Engineer: What is the target, and where does the antibody Fv sit on it?

Analyst: It is the ribonuclease VapC from Chloroflexota, possibly a single domain. The site is largely helical, with hydrophobic side chains bordered by charged ones.

Engineer: Here is the target: MTYLVDSDWVADYLKGRPGAVTLLDRLFPDGIAISIVTFAEVCEGIYYGRDPKRNEQIFRRFLEGVIVVGISRPIARRFALIRGNLRAKGQLIPQPDLFIAATALHHRFTLLTRNAKDFERIHDLKLYQSELPAG

And the starting design: VH: EVQLVQSGAEVKKPGESLKISCKGSGYIFTSYWIGWVRQMPGKGLEWMGIIYPDDSDTRYSPSFQGQVTISADKSISTAYLQWSSLKASDTAMYYCAREDPLRFAFEFWGQGTLVTVSS VL: DIVMTQSPDSLAVSLGERATINCKSSQSLLTLLLGQDLLAWYQQKPGQPPKLLIYWASTRASGVPDRFSGSGSGTDFTLTISSLQAEDVAVYYCQQSKGGHATFGQGTKVEIK

Computed backbone of the complex, before any changes:
Amino acid sequence: MTYLVDSDWVADYLKGRPGAVTLLDRLFPDGIAISIVTFAEVCEGIYYGRDPKRNEQIFRRFLEGVIVVGISRPIARRFALIRGNLRAKGQLIPQPDLFIAATALHHRFTLLTRNAKDFERIHDLKLYQSELPAG
Amino acid sequence: EVQLVQSGAEVKKPGESLKISCKGSGYIFTSYWIGWVRQMPGKGLEWMGIIYPDDSDTRYSPSFQGQVTISADKSISTAYLQWSSLKASDTAMYYCAREDPLRFAFEFWGQGTLVTVSS
Amino acid sequence: DIVMTQSPDSLAVSLGERATINCKSSQSLLTLLLGQDLLAWYQQKPGQPPKLLIYWASTRASGVPDRFSGSGSGTDFTLTISSLQAEDVAVYYCQQSKGGHATFGQGTKVEIK
């Protein structure tokens, strides 16, 4: 079972928050992946945040332990189907989140997120249920 | 140059309150954890807790949970260690130290603040 | 939660000889994602704050002489001073940072024999 980790969990890990460090370390034997969308969101936070050179070095070290997953044509098609369905119901969520969801669905990954509320709307998406505190 | 400068020595009586400080300079204060370490006279080092000043995320050793308060004021790059009611057993040297997030080590240390609590 | 035990409690070594300090943790300190043991070594000379020597079990901090080396993984760790100098008289502490809160070993005093 591979876990697709969103940007909030990655950011907490990069800050060394004990809860995030403990959880991602525990899940690592099963496989840790991030979407290329999550990669981009973390990079934005680094480039336009404080101390970008140091934070880029930290992120580079994190990336040695994970798989970055791109957006393929099948993932893009799934994104389109999910988005159209949610639009018809008046339940749209941000497009970056929809790409993350489409990635998880295509690869049958379990999504690790702090924002389960938005993702619960998406049929068949597996969400990691964590009892651990955020950090 | 990274520096952590602590407030001066304190002599107190049991039951009094106290707040000591640790001012960071020469680096981005909100990018690192600040930890507090106790050393009782003639004894070893004791990890008390850490704070991430950007959002005040604070973690305590179980031995110190509820015994002290760790806080920070990021507008003046200062961390604090605070007691509401001192005990004689709080007599010790107290260090602040900066921890790098993924190295998990105290790379820079303050000079220490000696706190003496006696009746 | 994680108990750190150093041995010996004190150590006397002749100048120029090897000093060896052991540290054992009650749980593995290896992080699988980072691939690093979250163990550090500190030196504390009398009247001074501690100084970081080693982090990630074996990585020397900036400015630390080559005679200091760290080794081990998991639960068993060693600090080695390959050729003891007079200025190395100090108390040495190991520290774990993998638990929800960090803990120090009890310390090892190193003296000249």
């Amino acid at each position: 079972m591979t876990y697709l980790v969103d940007s909030d969990w990655v950011a907490d890990y990069l800050k060394g928050r004990p809860g995030a460090v403990t959880l991602l370390d525990r899940l690592f034997p099963d496989g840790i992946a991030i979407s290329i969308v999550t990669f981009a969101e973390v990079c934005e936070g680094i480039y336009y945040g404080r101390d970008p050179k140091r934070n880029e070095q930290i992120f580079r070290r994190f990336l040695e332990g994970v798989i970055v997953v791109g957006i393929s044509r099948p993932i893009a098609r799934r994104f389109a189907l999910i988005r159209g369905n949610l639009r018809a119901k008046g339940q749209l969520i941000p497009q970056p989140d929809l790409f993350i969801a489409a990635t998880a669905l295509h690869h049958r990954f379990t999504l690790l997120t702090r924002n389960a509320k938005d993702f619960e709307r998406i049929h068949d998406l597996k969400l990691y249920q964590s009892e651990l505190p955020a950090g | 140059e990274v520096q952590l400068v602590q407030s001066g020595a304190e002599v107190k009586k049991p039951g009094e309150s106290l707040k000591i400080s640790c001012k960071g300079s020469g680096y981005i204060f909100t990018s690192y954890w600040i930890g507090w370490v106790r050393q009782m006279p003639g004894k070893g080092l004791e990890w008390m807790g850490i704070i991430y000043p950007d959002d005040s995320d604070t973690r305590y050793s179980p031995s110190f949970q509820g015994q002290v308060t760790i806080s920070a004021d990021k507008s003046i790059s200062t961390a604090y260690l605070q007691w509401s009611s001192l005990k004689a057993s709080d007599t010790a040297m107290y260090y602040c130290a900066r921890e790098d997030p993924l190295r998990f080590a105290f790379e820079f240390w303050g000079q220490g603040t000696l706190v003496t609590v006696s009746s | 939660d994680i108990v750190m035990t150093q041995s010996p409690d004190s150590l006397a070594v002749s100048l120029g000889e090897r000093a060896t300090i052991n540290c054992k943790s009650s749980q593995s300190l290896l992080t699988l994602l980072l691939g690093q043991d979250l163990l550090a070594w500190y030196q504390q000379k009398p009247g001074q704050p501690p100084k970081l020597l080693i982090y990630w079990a074996s990585t020397r901090a900036s400015g630390v002489p080559d005679r200091f080396s760290g080794s081990g993984s998991g639960t068993d760790f060693t600090l080695t001073i390959s050729s003891l100098q007079a200025e190395d008289v100090a108390v040495y502490y190991c520290q774990q940072s993998k638990g929800g809160h960090a803990t120090f070993g009890q310390g090892t005093k190193v003296e000249i024999k």

Analyst: Numbering is sequential along each chain. Binder residues are marked VH or VL, and unmarked ones are the target's. All structures and all shifts in binding here are computed predictions, unconfirmed by measurement.

Engineer: What does the first step, VH L102Y, do?

Analyst: The modelled interaction gets weaker. The CDR-H3 leucine packs against I58, whereas the tyrosine variant has no reliable pose. The ring may be too bulky there.

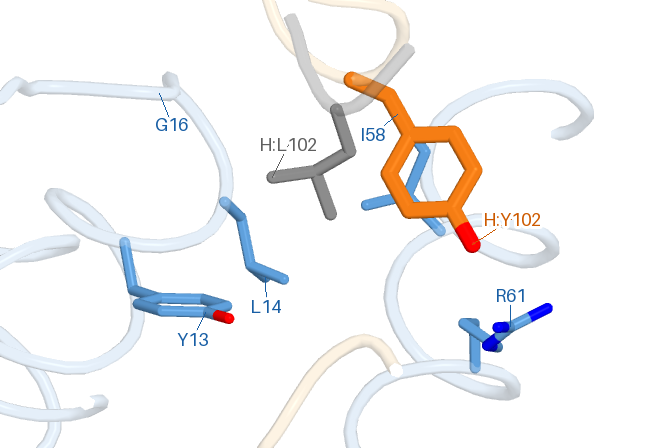
VH L102Y near target I58 and R61, with the old side chain gray, the new one orange and target residues blue. Here and below, any dashes link polar atoms that lie close in one sampled model; the text counts only contacts that most of the models share.

Engineer: Back on the starting design, what about VH D57T+F104Y with VL L30R?

Analyst: That makes the modelled interaction much weaker. VH D57 in CDR-H2 forms a salt bridge with R17, VH F104 in CDR-H3 rests on G16 and V21, and VL L30 in CDR-L1 grazes D25. Threonine cannot keep the charge pair, but with the variant's pose uncertain, no single mutation can be blamed.

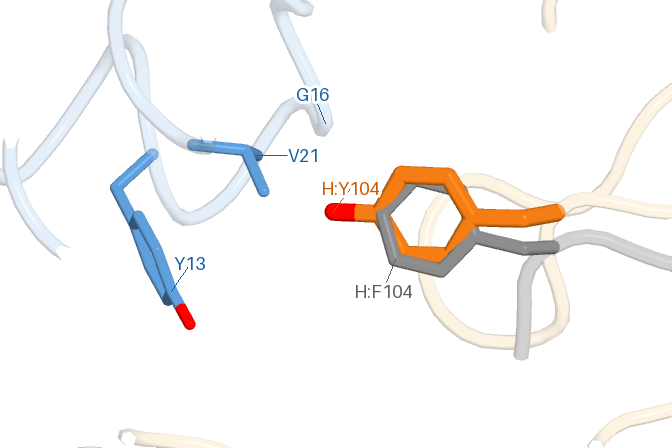
VH F104Y beside target Y13, G16 and V21.

Engineer: And VH I28E+D57W+F104L?

Analyst: Again the modelled interaction is far weaker, with no dependable pose. VH I28 in CDR-H1 lies against R50 and D51, so glutamate could meet either attraction or repulsion. The acid facing R17 is also removed, as is the ring on V21.

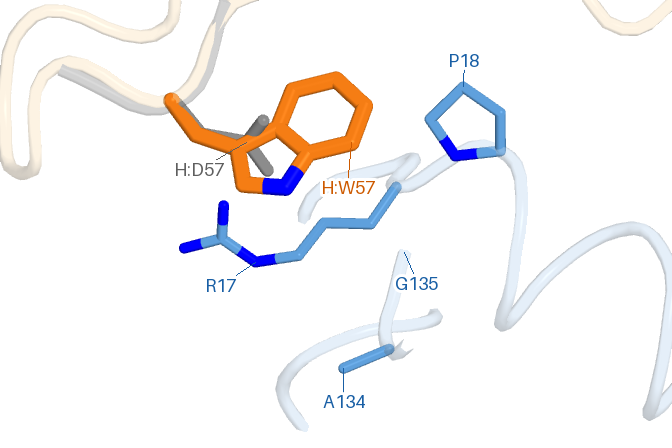
VH D57W laid onto the earlier pose, near target R17 and P18.

Engineer: How does VH D55L with VL K98R+G100Y fare?

Analyst: The modelled interaction weakens sharply, and the variant cannot be placed confidently. VH D55 in CDR-H2 pairs with R17. In CDR-L3, VL K98 pairs with D25 and VL G100 brushes P18. Lost charge or added bulk could be responsible.

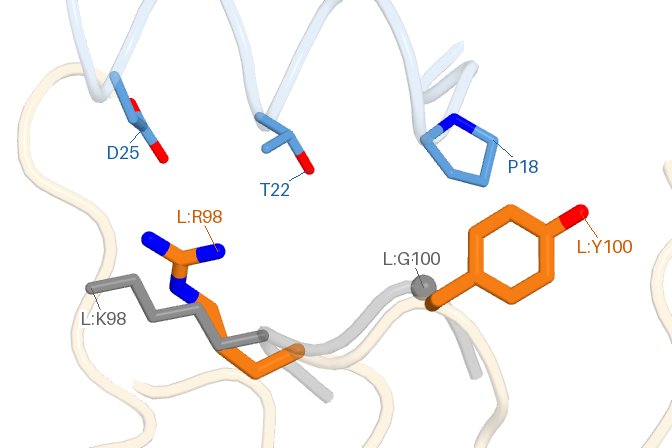
VL K98R+G100Y near target P18, T22 and D25.

Engineer: What happens with VL T31N?

Analyst: The modelled interaction gets much stronger, making this the best design so far. In CDR-L1, threonine hardly reaches D25, while asparagine packs against it. VH W33 gains contact with G16 and P18, and the VL L34 backbone hydrogen-bonds to R61.

Meanwhile, VH P101 leaves K15, VH F104 leaves G16, and VL L33 loses its backbone hydrogen bond to D25. The gain may reflect the whole interface resettling.

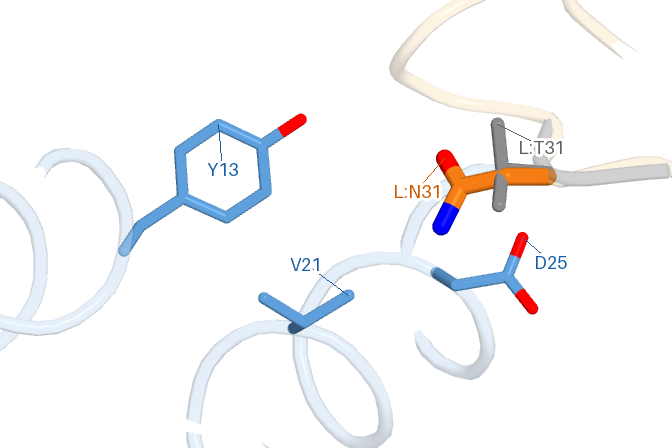
VL T31N beside target Y13, V21 and D25.

Engineer: Building on that, VH D55S+L102I with VL L33R?

Analyst: A much weaker modelled interaction results, without a trustworthy pose. VL L33 in CDR-L1 nestles among Y13, L24, F28, F62 and G65, a hydrophobic patch where arginine's charge is probably costly. But the variant also drops an acid facing R17 and reshapes the side chain on I58 and R61.

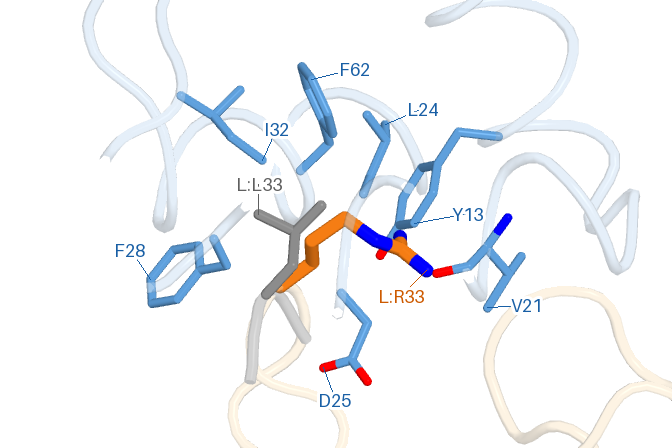
VL L33R laid onto the earlier pose, among target Y13, L24, F28 and F62.

Engineer: What about VH Y52D?

Analyst: It leaves the modelled interaction far weaker. This CDR-H2 tyrosine packs on K15, and the aspartate variant has no convincing pose. An acid near lysine sounds attractive, but the ring's broad surface seems to matter more.

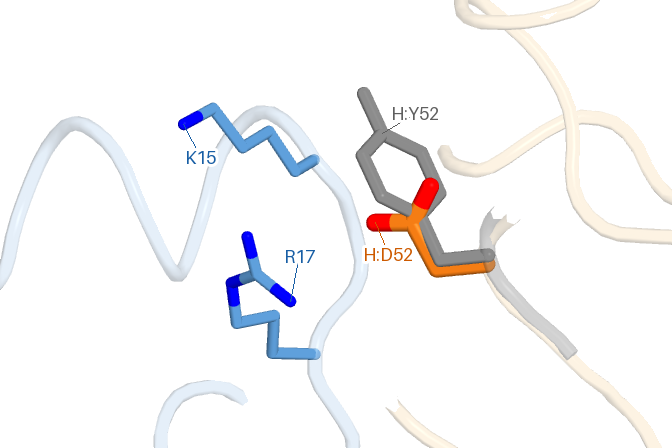
VH Y52D laid onto the earlier pose, near target K15 and R17.

Engineer: And VL N31D?

Analyst: The modelled interaction becomes much weaker, and the pose is uncertain. Asparagine lies against D25. Aspartate has nearly the same shape but a negative charge, so repulsion is the likely cause.

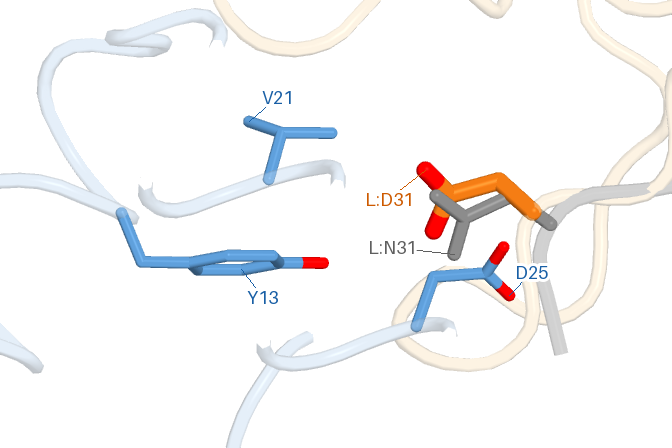
VL N31D laid onto the earlier pose, beside target V21 and D25.

Engineer: What comes of VH D57G with VL N31P+L33I?

Analyst: A steep weakening of the modelled interaction, with no settled pose. Glycine gives up a salt bridge to R17, proline replaces the amide against D25, and isoleucine changes the shape offered to the hydrophobic patch. Their effects cannot be separated.

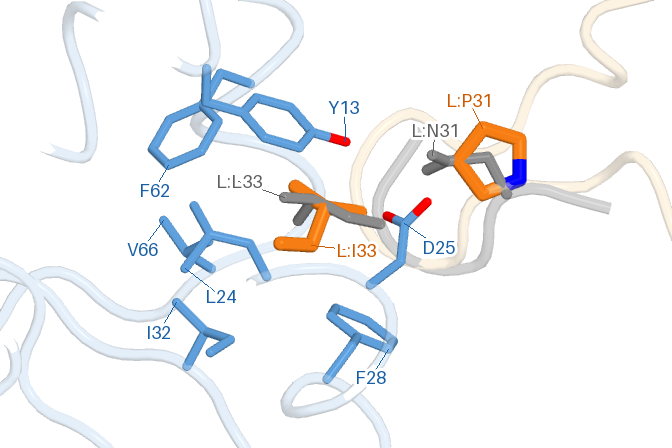
VL N31P+L33I near target Y13, L24, D25 and F28.

Engineer: How about VH I28T+L102E+F104K?

Analyst: The modelled interaction gets stronger, and this becomes the best design so far. VH T28 keeps the packing on R50 and D51 and adds a hydrogen bond to D51. VH E102 still lies on I58 and R61, now with a salt bridge to R61. VH K104 trades contact with V21 for a hydrogen bond to the G16 backbone.

Elsewhere, VH S31 bonds to D51 and VH P101 regains K15, while VL L34 lets go of R61. Matching polar partners plausibly helps, though the credit is shared.

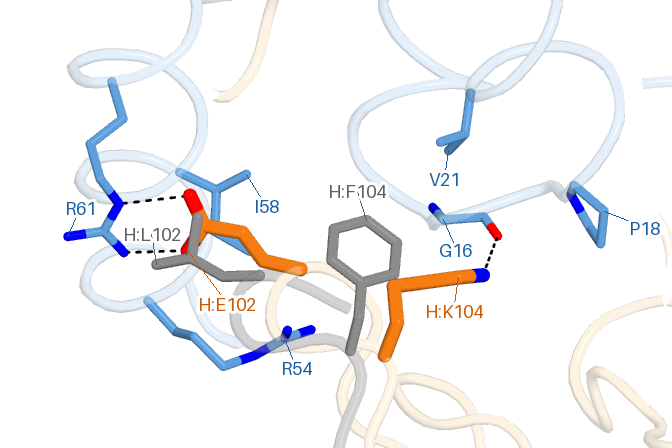
VH L102E+F104K near target G16, V21, I58 and R61.

Engineer: From there, VH D54P+D57E with VL L33I?

Analyst: Here the modelled interaction is much weaker. In CDR-H2, proline loses the salt bridge from VH D54 to R50, while VH E57 keeps the one to R17. VL I33 stays in the patch but no longer reaches G65. VL N31 slips off D25, and VH Y52 picks up R17. The lost contacts may together explain the drop.

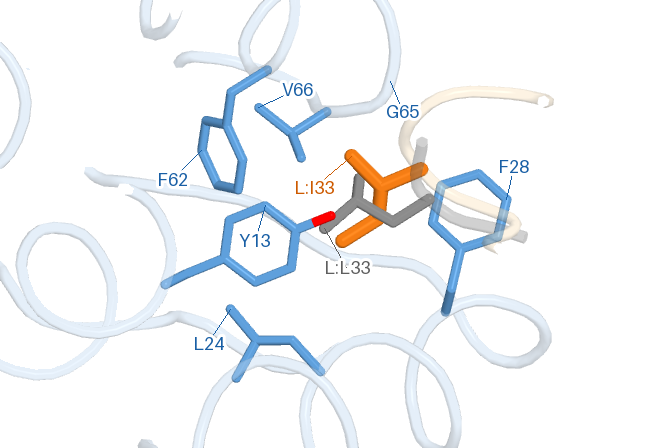
VL L33I among target Y13, L24, F28, F62 and G65.

Engineer: What does VH E102L with VL L33F+G100A do?

Analyst: The modelled interaction is about unchanged, so the best design so far stands. VL F33 keeps leucine's contacts and extends to I32 and V66. VH L102 keeps its packing but gives up the salt bridge to R61, which VL L34 and VL W56 now contact. VL A100, like glycine, only skims P18. Gains and losses may cancel.

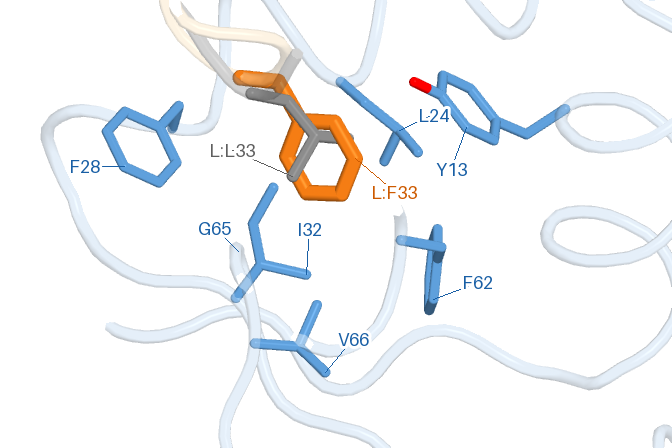
VL L33F among target Y13, F28, I32, F62 and V66.

Engineer: And VH Y32D+Y52R+P101L?

Analyst: That weakens the modelled interaction. In CDR-H1, VH D32 replaces packing on R54 with a salt bridge. VH R52 still touches K15 but brings positive charge close to it and R17. In CDR-H3, VH L101 contacts I58 instead of K15 and R54, and VH T28 loses R50 and D51. Repulsion and lost packing probably outweigh the new charge pair.

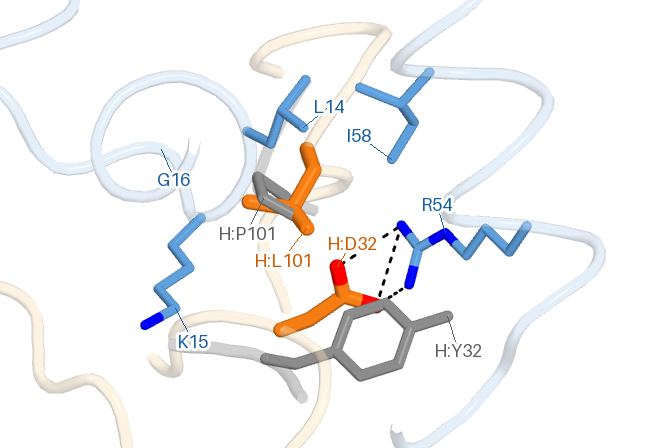
VH Y32D+P101L near target K15, R54 and I58.

Engineer: What about VL L32K+L33F+G99N?

Analyst: The modelled interaction grows stronger, so these mutations are kept. In CDR-L1, VL K32 retains leucine's backbone hydrogen bond to D25 and its packing on F28 and P29, and adds a salt bridge to D25. VL F33 again reaches I32 and V66. In CDR-L3, VL N99 brushes T22, where glycine has no steady contact. VL N31 also gains a hydrogen bond to the V21 backbone. Charge pairing and a fuller patch may both contribute, but neither is isolated.

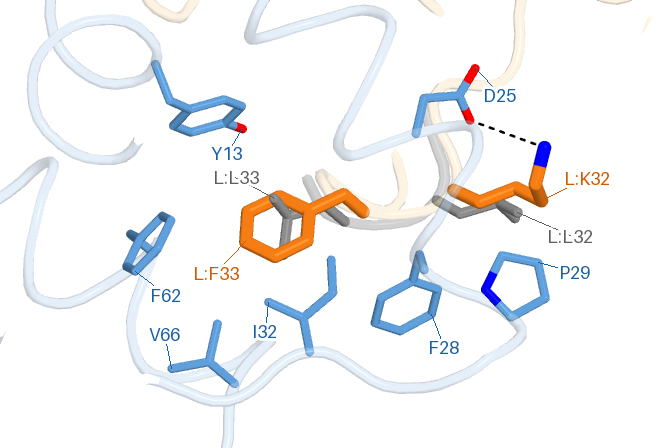
VL L32K+L33F near target D25, F28, P29, I32 and V66.

Engineer: Which design is best overall?

Analyst: The one carrying VH I28T+L102E+F104K and VL T31N+L32K+L33F+G99N. Its modelled interaction is much stronger than the starting design's, and its interface is predicted with confidence.

Its sequence is: VH: EVQLVQSGAEVKKPGESLKISCKGSGYTFTSYWIGWVRQMPGKGLEWMGIIYPDDSDTRYSPSFQGQVTISADKSISTAYLQWSSLKASDTAMYYCAREDPERKAFEFWGQGTLVTVSS VL: DIVMTQSPDSLAVSLGERATINCKSSQSLLNKFLGQDLLAWYQQKPGQPPKLLIYWASTRASGVPDRFSGSGSGTDFTLTISSLQAEDVAVYYCQQSKNGHATFGQGTKVEIK

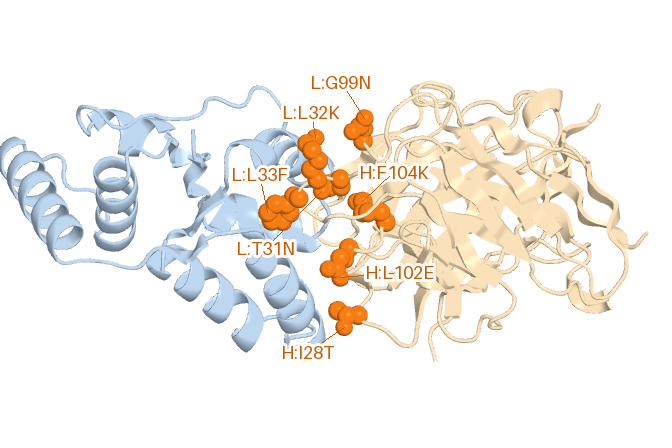
The whole final complex, with the target pale blue, the binder pale orange and side chains that differ from the start as orange spheres.

Engineer: So what does this target want from a binder?

Analyst: The predictions favor a hydrophobic side chain at VL 33, leucine or phenylalanine, in the patch around Y13, L24, F28 and F62. Beside D25, they favor neutral asparagine at VL 31 and lysines at VL 32 and VL 98.

The target's arginines are met by acids: VH D55 and VH D57 for R17, VH D100 for R54, and VH E102 for R61. VH Y32, VH W33, VH Y52 and VH P101 supply packing around K15 and R54, while VH T28 and VH K104 donate hydrogen bonds to D51 and the G16 backbone.

The clearest things to avoid, each seen alone, are aspartate at VL 31 or VH 52 and tyrosine at VH 102. On evidence from combined mutations only, the predictions also favor keeping the CDR-H2 acids and avoiding positive charge at VL 33 or VH 52.